# Reading a minibinder interface on a YdhG-like protein

The target, a YdhG-like domain-containing protein from Microbacteriaceae: MVDRYGSVQQFLAAQPAARLPVIEALRSLVHEANPTAQEHIKWNSPSYVIDGVDQATISAQGKDGVRLVLHRGATTAENTDAASAFTGDPQGLLTWHSDIRASLLVTDLADLTAKRAAAVEVVRAWLGQGD

The starting minibinder, 63 residues long: METLNEYFFEMANVASPEEILELLKEAREQGFSDEDIKKKSKKFQGVGDTAEKIKKVVKEFLQ

Predicted starting complex, target first:
Amino acid sequence: MVDRYGSVQQFLAAQPAARLPVIEALRSLVHEANPTAQEHIKWNSPSYVIDGVDQATISAQGKDGVRLVLHRGATTAENTDAASAFTGDPQGLLTWHSDIRASLLVTDLADLTAKRAAAVEVVRAWLGQGD
Amino acid sequence: METLNEYFFEMANVASPEEILELLKEAREQGFSDEDIKKKSKKFQGVGDTAEKIKKVVKEFLQ
């Protein structure tokens, strides 16, 4: 039986204590990047809705760290063989999974602190008014 | 969940192969065919170590 979280607080309560600072820092980063984002549970994880569509989701189950997955919603067609048109990541912080889906890996809090300013700008560009 | 892509999004966020298996059973119950699940598994780019975990469980599920 898959344990389903009914809230972000239930999700947080189930996470290893060592990961909570990174998860909380990523939650704060998304809010700073786009204060209108609505946080809820989607795909059993904290997910962020802008203009009615989930476009960022925290993935906390990776062995190497916590990821913020940037996407255009699960119903948008994606091409895993095409490069993205997104130009908002000049430092190359993202790992790409399709033309419209990428992830920002954070291995620990020090890693995020070191790149936070650049990461905020990437996420701001992703969650902004156009794509 | 309304699309097969949504099931695969969630599979990337569960901790265990047993949870992936339960999501595959739910997708089948919702009417997604085993051929569609197989095709999606081959194309879906998971994140981090979940990509191979999902492919392994799907292969076993479809045997």

The target's site combines strand residues, including Ser45, Ser59, Arg67, His97 and Arg101, with loops carrying Arg4, Trp43, Asn44, Gln61 and Ala74. All structures and outcomes here are computed, and none is confirmed by experiment. Mutations are made in the best binder so far, called the working design.

## Design 1: Gln45Leu

Q: Binder loop residue Gln45 rests against target Thr80 and His97, while its backbone hydrogen-bonds to target Arg101. What does leucine do here?

A: It is predicted to be tolerated, without gain, so Gln45 stays. Leucine keeps those contacts, suggesting that they do not need the side-chain amide.

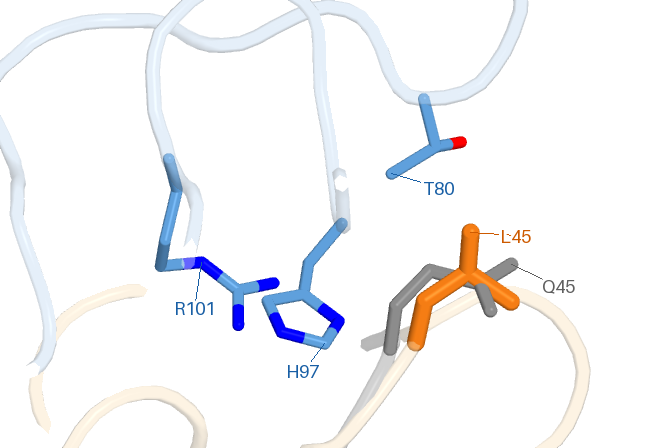
Gln45Leu, with the old side chain gray, the new one orange, and target Thr80, His97 and Arg101 blue. Only one of the repeated predictions is pictured each time, with dashes for its possible hydrogen bonds; a bond that most other predictions lack is treated as absent in the text.

## Design 2: Glu6Asp, Ala15Pro, Glu19Gly

Q: In helix 1, Glu6 salt-bridges to target Lys42 and contacts target Ala74. Loop residue Ala15 grazes target Gln61, and Glu19 in helix 2 meets target Val2. How does this combination fare?

A: It is predicted to strengthen binding and becomes the working design. Asp6 hydrogen-bonds to target Trp43, Pro15 nestles against target Asp3 and Gln61, and Gly19 hardly reaches target Val2. Binder Asn13 gains hydrogen bonds to target Trp43 and Asn44. Helix 1 may sit better, though no single mutation can be credited.

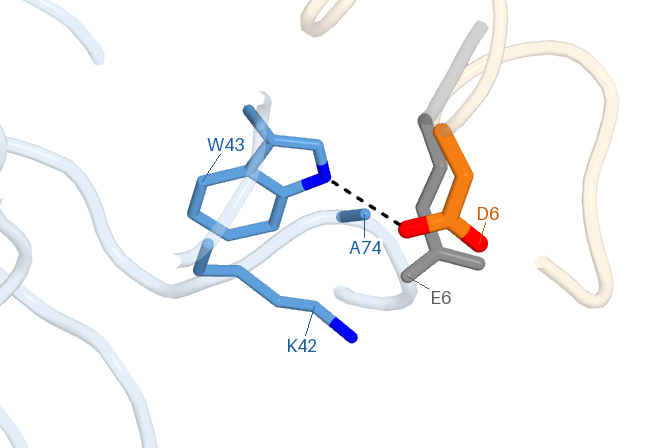
Glu6Asp beside target Lys42, Trp43 and Ala74.

## Design 3: Pro15His, Leu23Tyr, Asp49Glu

Q: Pro15 contacts target Asp3 and Gln61, Leu23 in helix 2 brushes target Arg4, and Asp49 in helix 4 hydrogen-bonds to the target's Lys63 backbone. What if all three grow?

A: Predicted binding weakens sharply. His15 hydrogen-bonds to target Gln61 and Tyr23 reaches target Val2, but Glu49 lacks the backbone bond. Binder Glu10 also loses its salt bridge to target Arg4, so the losses probably outweigh the additions.

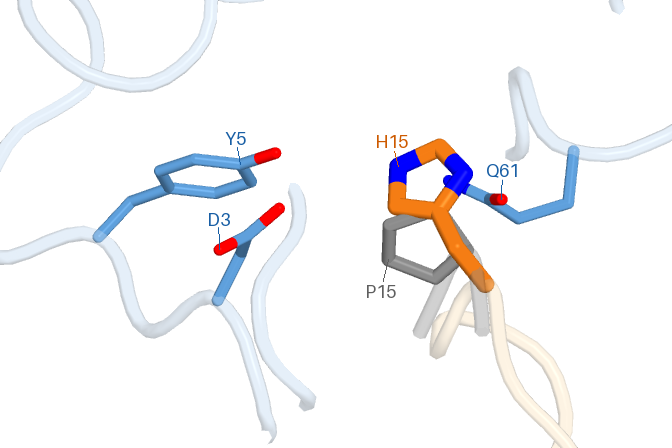
Pro15His beside target Asp3, Tyr5 and Gln61.

## Design 4: Phe9Leu, Leu21Glu, Gln45Pro

Q: Phe9 in helix 1 lies against target Trp43, Ala74 and Arg101. Leu21 in helix 2 has no stable target partner, and Gln45 contacts target His97 and Arg101. What follows from replacing them?

A: The trio outperforms the working design in silico and is carried forward. Leu9 retains target Trp43 and Ala74, Glu21 stays unengaged, and Pro45 meets target Thr80 and His97. Binder Gly46 gains a backbone hydrogen bond to target His97, but that also appears in design 1 without benefit. Proline may steady the loop, although its contribution is not isolated.

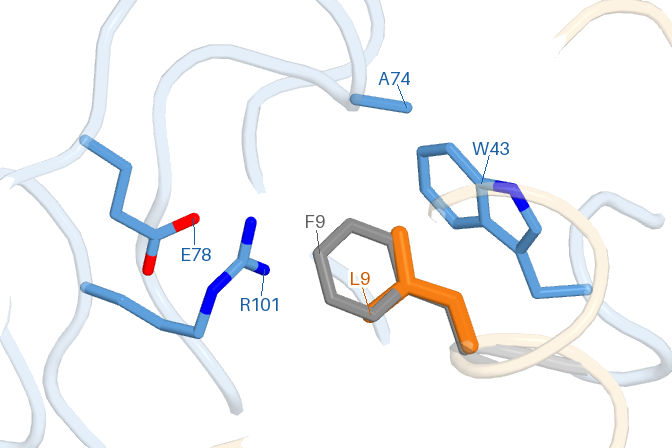
Phe9Leu among target Trp43, Ala74, Glu78 and Arg101.

## Design 5: Leu9Ala, Leu23Arg, Lys43Ser

Q: Leu9 covers target Trp43 and Ala74, Leu23 grazes target Arg4, and Lys43 in helix 3 skims target Thr80. How does the interface respond?

A: The change is predicted to be severely damaging. No reliable binding arrangement emerges, so contacts cannot explain it, though alanine may be too small to cover the tryptophan.

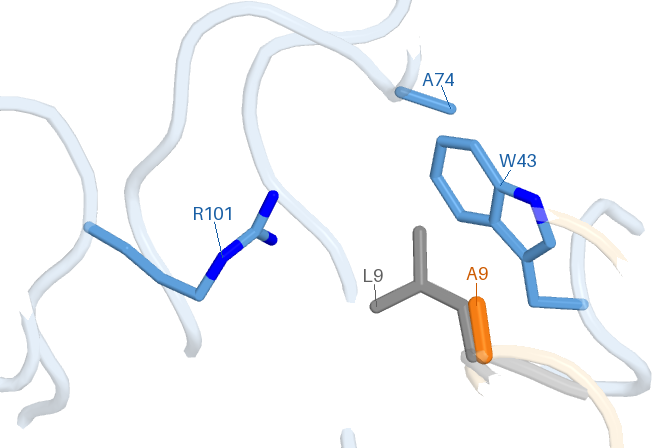
Leu9Ala, overlaid on the earlier pose, with target Trp43, Ala74 and Arg101.

## Design 6: Leu9Lys, Asn13Tyr, Pro15Ala

Q: Asn13 in helix 1 hydrogen-bonds to target Trp43, Asn44, Ser45 and Ser59. Leu9 meets target Trp43 and Ala74, and Pro15 meets target Asp3 and Gln61. What do these swaps bring?

A: They underperform heavily in silico. Lys9 puts positive charge near target Arg101, and Ala15 only grazes target Gln61. Tyr13 leans on target Trp43, Thr57 and Ser59 but loses asparagine's hydrogen-bond network. Repulsion and lost bonds both plausibly contribute.

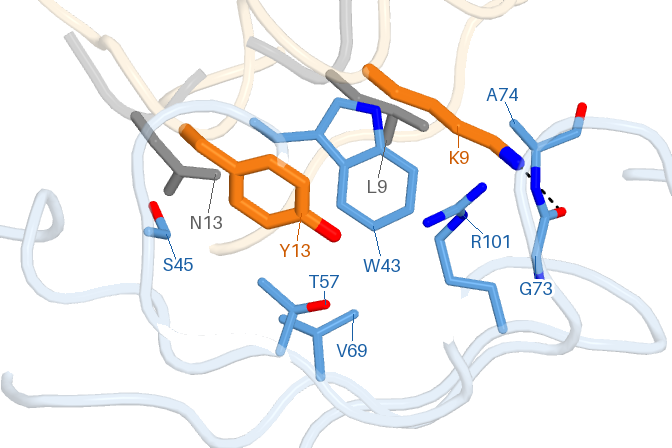
Asn13Tyr and Leu9Lys near target Trp43, Ser45, Thr57 and Arg101.

## Design 7: Leu9Lys, Asn13Tyr, Gly46Leu

Q: Leu9 and Asn13 both engage target Trp43, while the backbone of loop residue Gly46 bonds to target His97. What happens with this third mutation instead?

A: Binding is predicted to weaken greatly, and the binder has no dependable placement. The pair shared with design 6 is the likely cause, leaving the effect of Gly46Leu unknown.

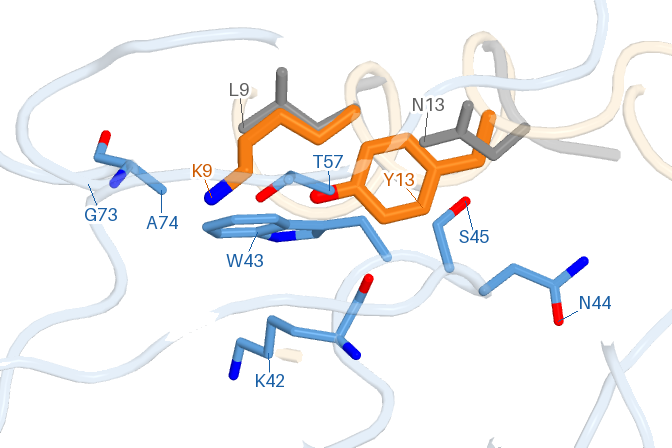
Asn13Tyr and Leu9Lys, overlaid on the earlier pose, near target Trp43, Asn44 and Ser45.

## Design 8: Asp6Ala, Glu26Tyr, Gly48Ala

Q: Asp6 hydrogen-bonds to target Trp43, Glu26 in helix 2 salt-bridges to target Arg4, and loop residue Gly48 brushes target Arg67. Where do these mutations lead?

A: They are predicted to be very damaging. The complex is too uncertain to read, but removing both acidic side chains may cost useful polar anchors.

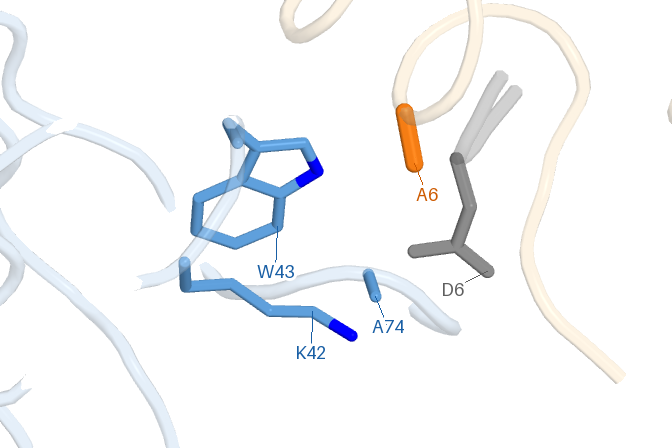
Asp6Ala with target Lys42, Trp43 and Ala74.

## Design 9: Leu9Asn

Q: Leu9 sits against target Trp43 and Ala74. How does a polar residue of similar size compare?

A: It underperforms by a wide margin in silico. Asn9 still touches target Trp43 and hydrogen-bonds to target Arg101, but leaves target Ala74, and binder Gly46 loses its bond to target His97. This lone mutation suggests that nonpolar packing matters more here than an added hydrogen bond.

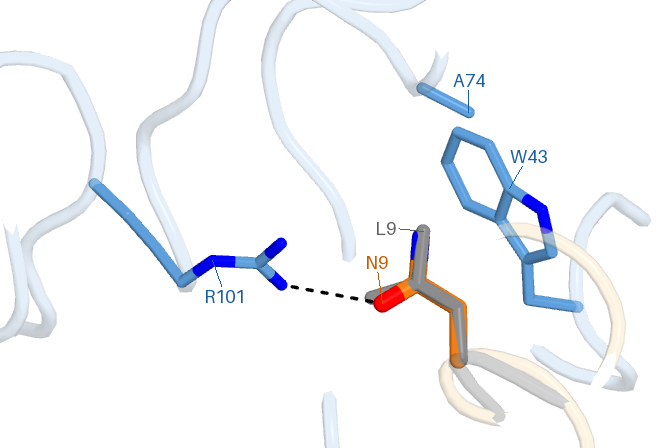
Leu9Asn beside target Trp43, Ala74 and Arg101.

## Design 10: Gly48Ser

Q: Gly48 makes only glancing contact with target Arg67. What does a small polar side chain change?

A: Serine is predicted to be advantageous and joins the working design. It presses against target Arg67, while new hydrogen bonds link binder Val47's backbone to that arginine and binder Asp49 to the target's Lys63 backbone. Being less flexible than glycine, serine may settle its neighbours into place.

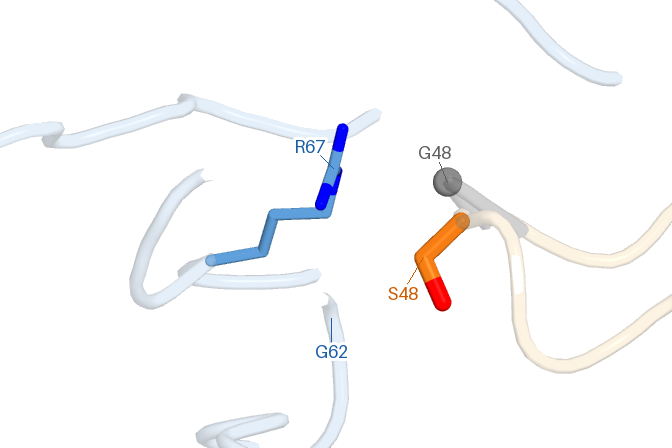
Gly48Ser beside target Gly62 and Arg67.

## Design 11: Glu10Asp, Ala12Ser, Glu22Asn

Q: In helix 1, Glu10 salt-bridges to target Arg4 and lies along target Trp43 and Asn44, while Ala12 grazes target Gln61. Glu22 in helix 2 skims target Val2. What is the effect?

A: Predicted binding is much weaker. None of the new residues holds a steady target contact, and binder Glu26 also loses target Arg4. Releasing that arginine may explain much of the drop.

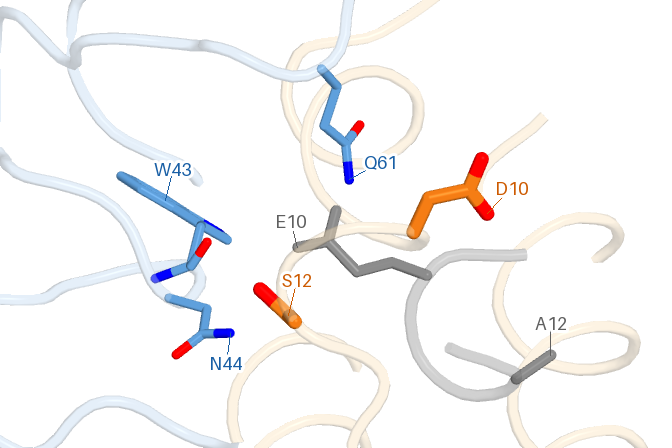
Glu10Asp and Ala12Ser near target Trp43, Asn44 and Gln61, with the old binder overlaid on the new pose.

## Design 12: Asn5Gln, Glu10Asp, Asp49Asn

Q: Asn5 in helix 1 hydrogen-bonds to the target's Ala74 backbone, Glu10 pairs with target Arg4, and Asp49 holds target Lys63 near the like-charged target Asp64. How do close chemical relatives perform?

A: Together they are predicted to be highly damaging. Gln5 loses the hydrogen bond and binder Ser48 leaves target Arg67, although Asp10 keeps the salt bridge and Asn49 the backbone bond. Exact side-chain length may matter, but the blame cannot be apportioned.

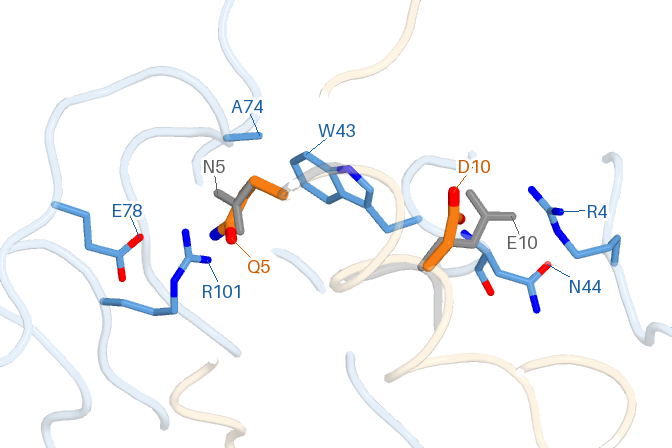
Glu10Asp and Asn5Gln with target Arg4, Trp43, Asn44 and Ala74.

## Design 13: Thr50Tyr

Q: Thr50 in helix 4 rests on target Gln61. What does an aromatic ring do there?

A: Predicted binding is essentially unchanged, so Thr50 stays. Tyr50 touches the same residue, and extra packing elsewhere brings no evident benefit. The position seems to have room to spare.

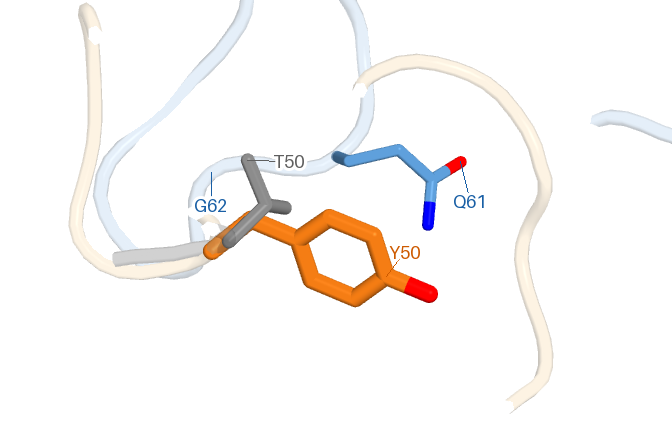
Thr50Tyr beside target Gln61 and Gly62.

## Design 14: Asp6Asn, Leu9Glu, Glu26Val

Q: Asp6 and Leu9 contact target Trp43, and Glu26 pairs with target Arg4. What comes of redistributing the negative charge?

A: The design underperforms drastically in silico. The binder docks differently, with Asn6 and Glu9 disengaged and Val26 against target Val2, Asp3 and Arg4. A charge at position 9 probably suits the nonpolar patch poorly, though the other mutations may contribute.

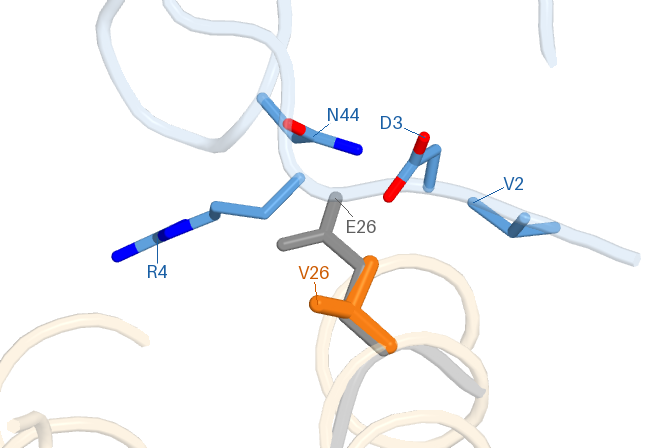
Glu26Val near target Val2, Asp3, Arg4 and Asn44, with the old binder overlaid on the new pose.

## Design 15: Leu23Gln

Q: Leu23 lightly touches target Arg4. How does glutamine compare?

A: It is predicted to weaken binding. Gln23 touches just as lightly, but binder Glu26 loses its salt bridge to that arginine. Leucine may help position this pair from one helical turn away.

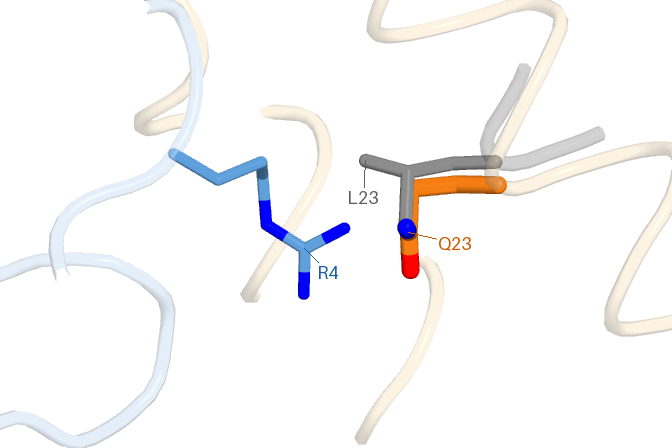
Leu23Gln beside target Arg4.

## Design 16: Asn5Arg

Q: Asn5 hydrogen-bonds to the target's Ala74 backbone. What happens with a long, positive side chain?

A: Arginine underperforms in silico. It bonds to the backbones of target Ala74 and Thr76 and salt-bridges to target Glu78. However, it approaches target Arg101, and binder Leu9 loses target Ala74. Repulsion and disturbed packing may outweigh the gains.

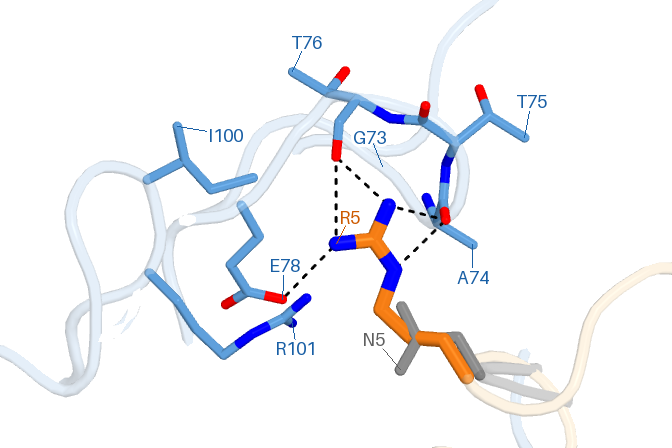
Asn5Arg among target Ala74, Thr76, Glu78 and Arg101.

## What this target wants

Design 10 is the best overall, carrying Glu6Asp, Phe9Leu, Ala15Pro, Glu19Gly, Leu21Glu, Gln45Pro and Gly48Ser. It far outperforms the starting binder in silico, with a confidently predicted interface.

Its sequence: METLNDYFLEMANVPSPEGIEELLKEAREQGFSDEDIKKKSKKFPGVSDTAEKIKKVVKEFLQ

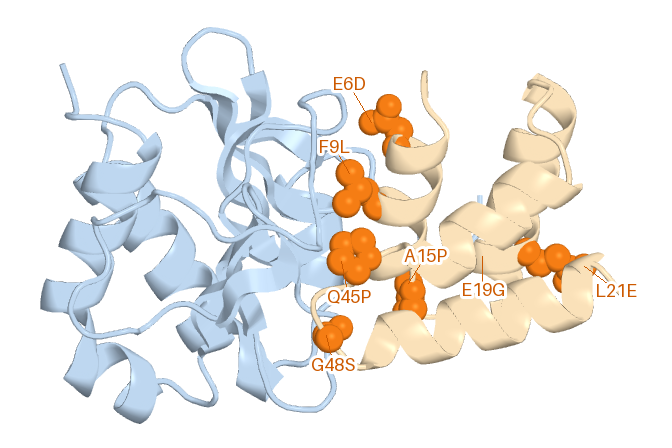
The final complex, with the target pale blue, the binder pale orange and the mutated side chains as orange spheres.

The predictions favor a binder helix fitted around target Trp43. Position 9 suits a sizeable nonpolar residue such as leucine, surrounded by short hydrogen-bonding side chains at Asn5, Asp6 and Asn13. Binder Glu10 and Glu26 pair with target Arg4, apparently supported by binder Leu23, while binder Pro15 covers target Asp3 and Gln61.

A second patch runs from binder Pro45 to Thr50 and meets target His97, Arg67, Lys63 and Gln61. Here the predictions favor serine over glycine at position 48 and accept threonine or tyrosine at 50.

They argue against polar residues at binder position 9, positive charge near target Arg101, and changes that break the salt bridges to target Arg4. Bulk at binder position 13 and shortening at 10 also look unfavorable, though both appear only alongside other mutations.